# A nanobody at the surface of a DUF1508 protein

Our target is a DUF1508 domain-containing protein from Bacteroidota: MGLFIITKRTNGDYQFNLKAANGQIILTSEGYSTKNSCHRGIQSVIENSQIDSQFDRKTSTNGFYYFILKARNGEIIGVSQMYASEAGRENGIYSVKINAIQSQIADKS

Our starting binder is a nanobody: QLQLVESGGGLVQAGGSMRLSCAASRNFGLIFMGWHRQAPGKQRELVAKIFSESITYADSVKGRFTISRDNTKNTVYLQMNSLKVEDTAVYYCAAALVGELLDYWGQGTQVTVSS

The site spans several target strands and their neighboring loops. It offers charged side chains such as Arg9, Glu30 and Lys58, and nonpolar ones such as Phe64, Ile76, Val79 and Met82.

Every structure and binding effect here is computed, not measured. Numbering runs sequentially along each chain, with no antibody scheme. Each round compares a variant with the working design, the best so far.

## Across the three binding loops

We begin with D103N, which removes a charge from the binder's CDR3. The starting design has no reliable placement on the target, so we cannot say what Asp103 touches. The variant is predicted to bind worse. Its placement is also uncertain, leaving no contacts to explain why.

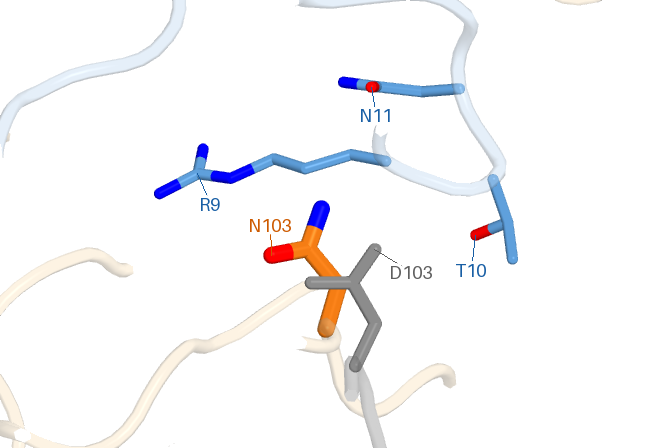
D103N near target Arg9, Thr10 and Asn11, with the old side chain gray, the new one orange and target residues blue. Here and below, any dashes link polar atoms that lie close in one sampled model; the text follows the consensus of the predictions, so the two can differ.

Next, E53D shortens an acidic side chain in CDR2, whose partners are likewise unknown. Predicted binding is essentially unchanged. The nanobody still has no clear position, and we keep the starting design.

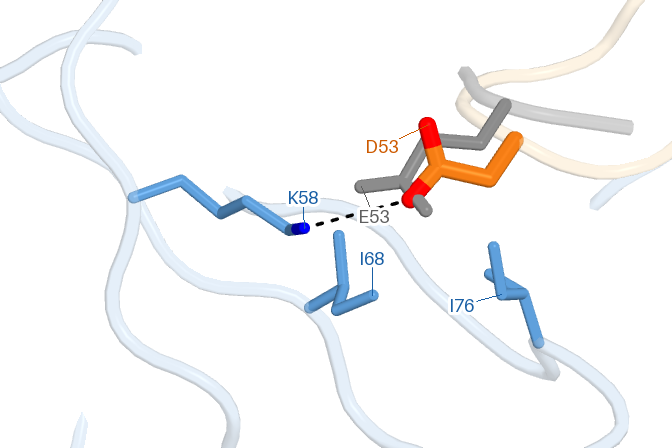
E53D with target Lys58, Ile68 and Ile76.

Round three pairs F51N with E53W, removing one aromatic side chain from CDR2 and adding another, again without known contacts. The calculation disfavors the pair. With no dependable structure, we cannot explain this or blame either substitution alone.

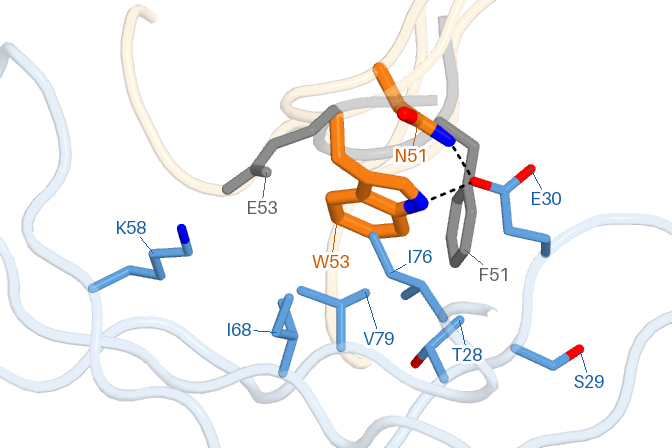
F51N and E53W with target residues including Glu30, Lys58 and Ile76.

Now F32E puts an acid in place of CDR1's Phe32, whose contacts are also undefined. This variant is predicted to bind far better and becomes the working design. We now have a credible complex, in which binder Glu32 forms a salt bridge with target Arg9 and a hydrogen bond to the backbone of target Gly31. A phenyl ring can make neither, so these bonds plausibly anchor the loop, despite the like charge of target Glu30 nearby.

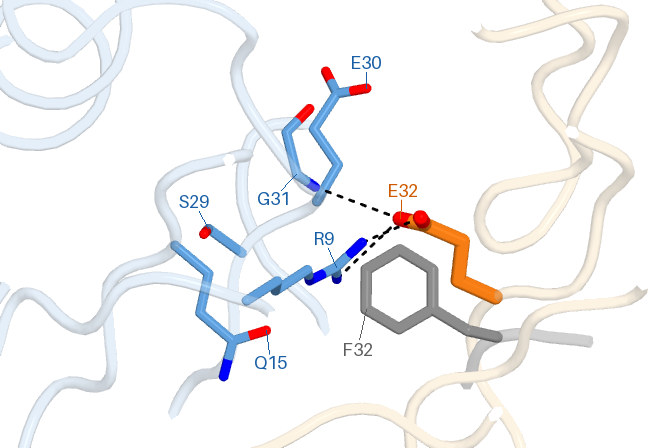
F32E with target Arg9, Gln15, Ser29, Glu30 and Gly31.

In CDR3, L101S replaces a leucine that rests against target Thr7 and Asn17. Predicted binding is improved, and we carry Ser101 forward. The serine keeps only the Thr7 contact, while binder Trp105 switches from packing against target Thr10 to hydrogen bonding with it. A small polar residue may suit these polar surroundings better than leucine.

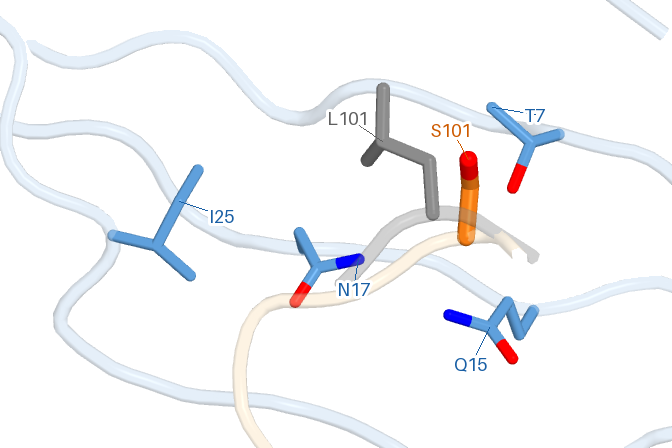
L101S with target Thr7, Gln15, Asn17 and Ile25.

## Around target Met82, Lys58 and Arg9

G29L adds a side chain to a CDR1 glycine that only grazes target Met82. The calculation strongly disfavors it. The leucine does pack against Met82, but binder Phe28 loses its contacts with target Phe64 and Met82. The new contact seems to cost a more valuable one next door.

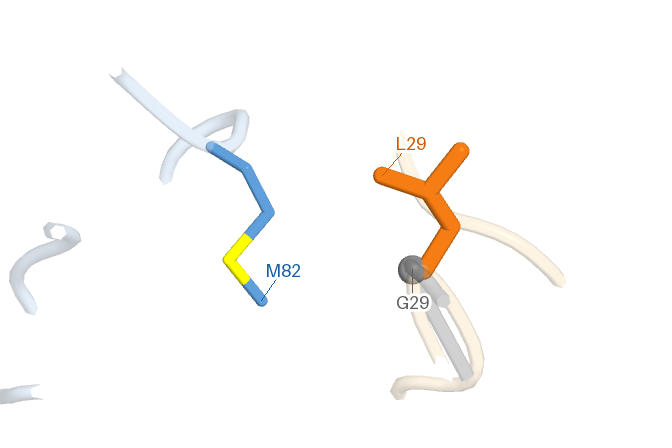
G29L beside target Met82.

We return to E53D, now with binder Glu53 modelled in a salt bridge to target Lys58. This time the variant is predicted to bind worse. Aspartate keeps the bridge, so the contacts alone don't explain the loss, though its shorter reach may give poorer geometry.

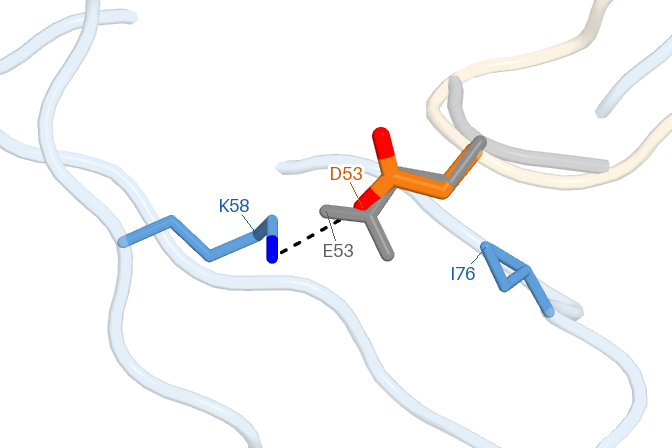
E53D with target Lys58 and Ile76.

E53N exchanges that same partner of target Lys58 for a neutral amide. Predicted binding is reduced. The salt bridge disappears, and asparagine merely brushes target Lys58 and Ile76. In this complex, the position appears to benefit from both charge and length.

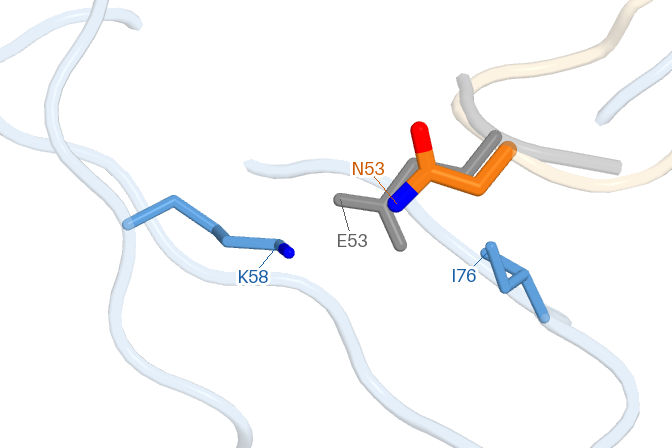
E53N with target Lys58 and Ile76.

What about E32D, which shortens the binder glutamate bonded to target Arg9 and Gly31? It is computed to be very unfavorable. Both bonds survive, and binder Asn27 even gains a hydrogen bond to target Asn62. However, the aspartate now presses against target Arg9 and Glu30. Perhaps the shorter acid can keep its bonds only by crowding another negative side chain.

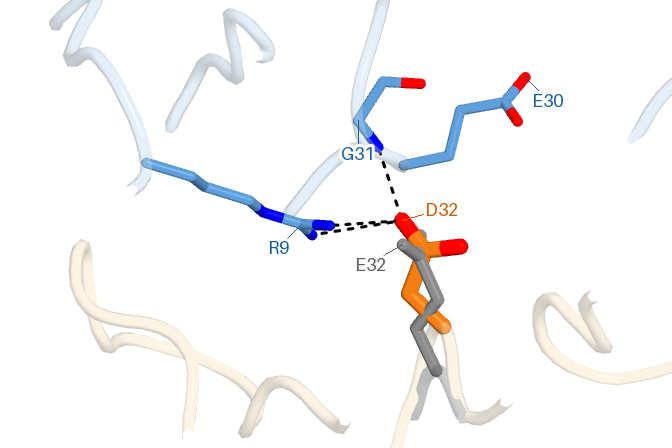
E32D with target Arg9, Glu30 and Gly31.

G29Y places an aromatic ring where the binder's glycine lightly meets target Met82. The variant is predicted to bind worse. Like leucine, tyrosine lies against Met82 while binder Phe28 loses its hold on target Phe64 and Met82, suggesting the same poor trade.

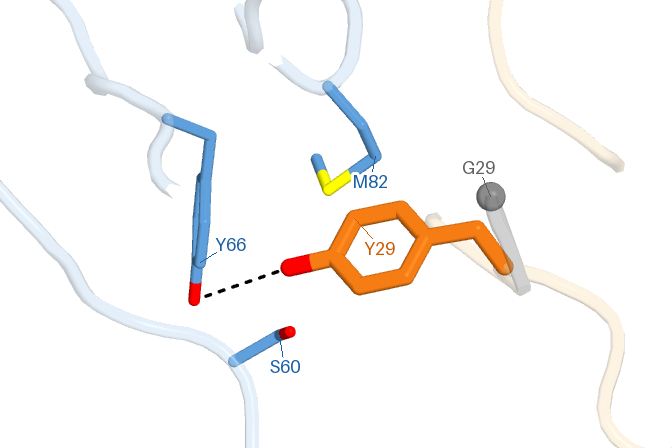
G29Y with target Ser60, Tyr66 and Met82.

## The target's strands and the loop at Gln81 and Met82

F51L alters a CDR2 phenylalanine that lies across target Ser29, Glu30, Ile76, Gly78 and Val79. Predicted binding is sharply reduced, and the nanobody can no longer be placed reliably. Leucine is also hydrophobic, so the ring's broad, flat shape is probably what this surface needs.

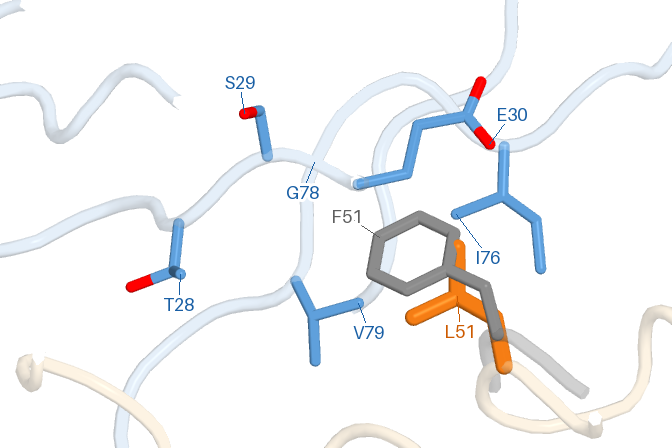
F51L with target Thr28, Ser29, Glu30, Ile76, Gly78 and Val79.

Over in CDR3, G99M replaces a glycine whose backbone hydrogen bonds to target Thr28. The variant is predicted to bind far worse. Methionine keeps that bond and adds packing against target Ile25 and Gln81, so the contacts offer no explanation. The loop may need a backbone shape that glycine adopts most easily.

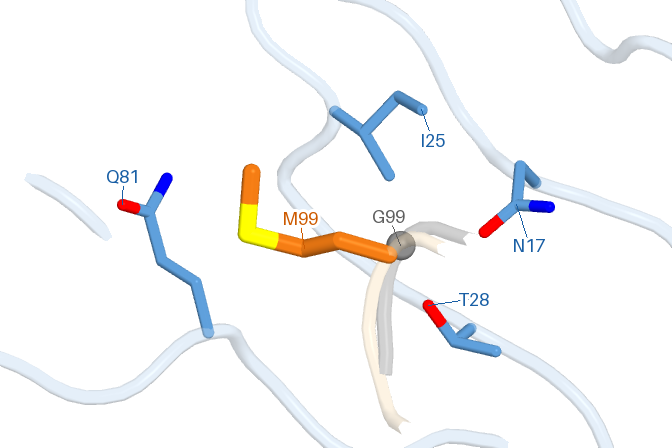
G99M with target Asn17, Ile25, Thr28 and Gln81.

With G29P, the binder glycine at the edge of target Met82 becomes a rigid proline. This is computed to be highly unfavorable. Proline contacts Met82, and once more binder Phe28 comes away from target Phe64 and Met82. Three quite different side chains share this effect, which suggests that glycine gives Phe28 the room or flexibility to settle.

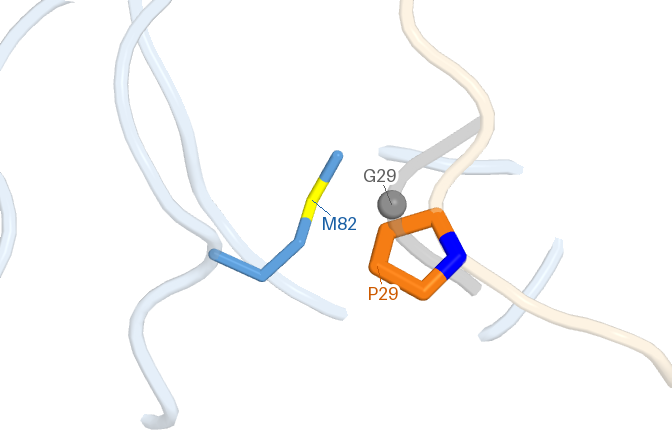
G29P beside target Met82.

The next round combines V98R and G99A. Binder Val98 skims target Thr28, Val79, Ser80 and Gln81, while binder Gly99 makes its backbone bond to Thr28. The pair is heavily disfavored by the calculation.

The arginine packs against target Thr28 and Gln81, bonds through its backbone to target Gln15 and Asn17, and hydrogen bonds to the backbone of target Ile25. But the alanine loses the Thr28 bond and hardly reaches Ile25. In CDR1, Phe28 leaves target Phe64 and Met82, binder Ile31 leaves target Val79, and binder Glu32 ends up near the like charge of target Asp13. Local gains seem to unsettle the wider interface, though we cannot separate the two substitutions.

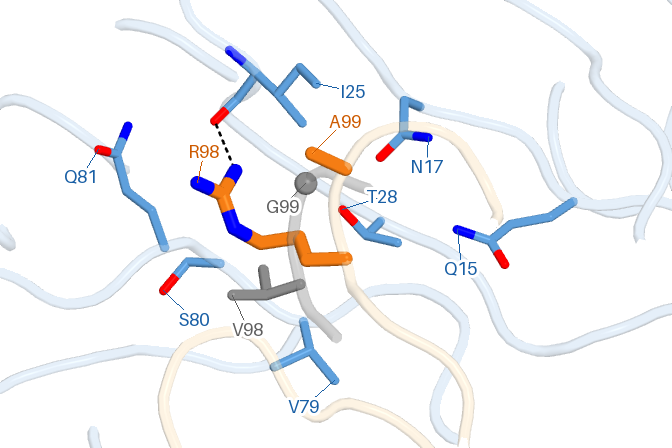
V98R and G99A with target residues including Gln15, Asn17, Ile25, Thr28 and Gln81.

## Around target Ile76, Arg9 and Val79

S52Y enlarges a CDR2 serine that sits against target Ile76. Predicted binding is greatly reduced. Tyrosine packs with target Tyr66, Ile68 and Ile76 and hydrogen bonds to Tyr66, yet binder Glu32 again approaches target Asp13. The bulky ring may shift the nanobody into a less comfortable position.

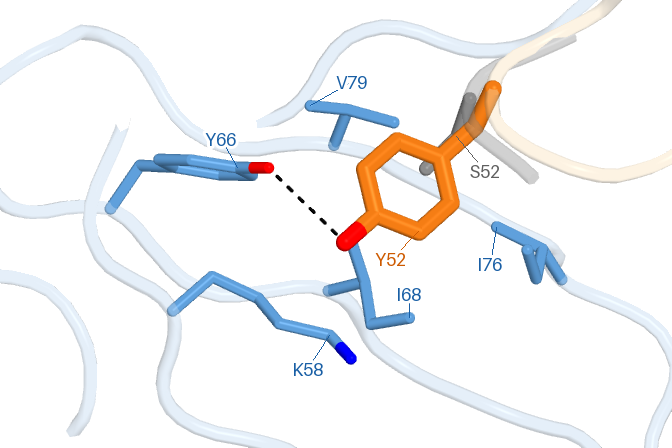
S52Y with target Lys58, Tyr66, Ile68, Ile76 and Val79.

Now take S52D together with D103L. Binder Ser52 touches target Ile76. Binder Asp103 packs against target Arg9 and Thr10, with hydrogen bonds to the Thr10 side chain and the target backbone at Thr10 and Asn11. The pair is predicted to bind better, and both substitutions join the working design.

The new Asp52 keeps the Ile76 contact and adds a salt bridge to target Lys58 and a hydrogen bond to target Tyr66. The new Leu103 gives up the hydrogen bonds and packs against target Arg9 and Asn11. Binder Glu32 also no longer sits close to target Glu30. Better charge matching is a plausible reason, but neither substitution is tested alone.

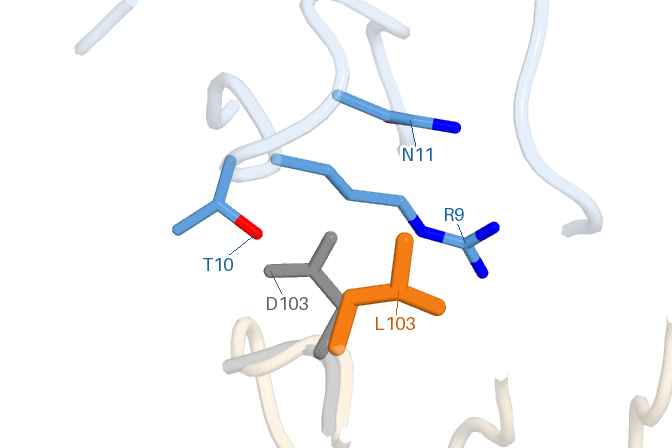
D103L with target Arg9, Thr10 and Asn11.

E32N puts a shorter, neutral amide where the binder's glutamate engages target Arg9 and the Gly31 backbone. The variant is predicted to bind far worse, and its position on the target becomes uncertain. Asparagine cannot form a salt bridge, which supports the idea that this charge pair anchors the complex.

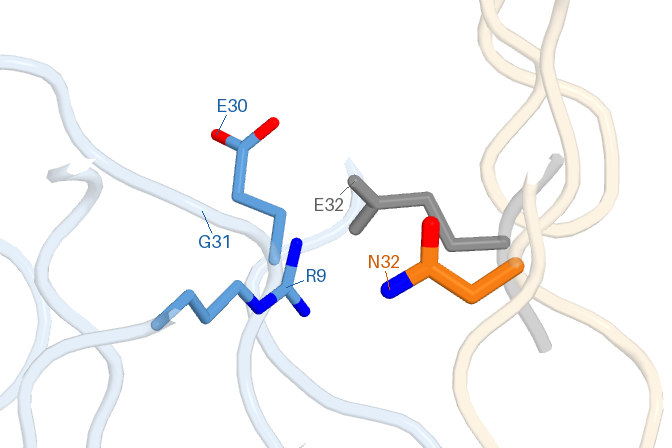
E32N with target Arg9, Glu30 and Gly31.

I31Q and V98Y change two branched, nonpolar binder residues. In the working design, Ile31 rests on target Thr28 and Val79, and Val98 on target Gln81. The calculation strongly disfavors the pair and yields no trustworthy placement. Lost hydrophobic packing or added bulk could be responsible, and we cannot tell which.

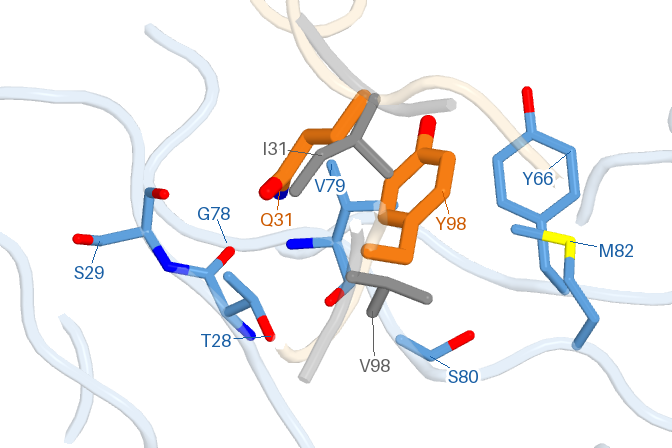
I31Q and V98Y laid onto the earlier design's pose, with target residues including Thr28, Val79 and Met82.

## The whole interface

The best design in this series carries F32E, S52D, L101S and D103L, and is predicted to bind far better than the start.

Here is its sequence: QLQLVESGGGLVQAGGSMRLSCAASRNFGLIEMGWHRQAPGKQRELVAKIFDESITYADSVKGRFTISRDNTKNTVYLQMNSLKVEDTAVYYCAAALVGESLLYWGQGTQVTVSS

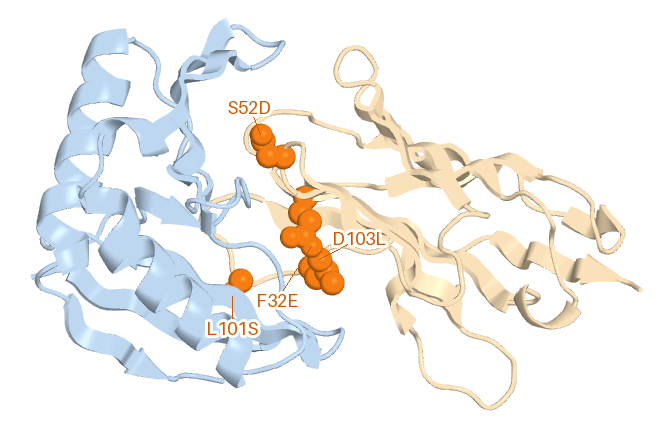
The final complex, with the target pale blue, the binder pale orange and side chains that differ from the start as orange spheres.

So what does this target want? First, the predictions favor well-placed acids. Binder position 32 needs glutamate's charge and length to meet target Arg9 and the Gly31 backbone. In CDR2, Asp52 and Glu53 share target Lys58, and Glu53 also reaches target Lys70, despite target Asp56 nearby. Binder Asp52 and Leu103 are supported only as a pair.

Second, they favor closely fitted nonpolar contacts: binder Phe51 spread over the surface around target Ile76 and Val79, and binder Phe28 against target Phe64 and Met82. Binder Ile31 and Val98 add compact packing, though neither is varied alone.

Third, they favor small binder residues in the loops, with glycine at 29 and 99 and serine at 101. They argue against bulk at 52, shortened or neutralized acids at 32 and 53, and new contacts that come at the expense of Phe28's packing.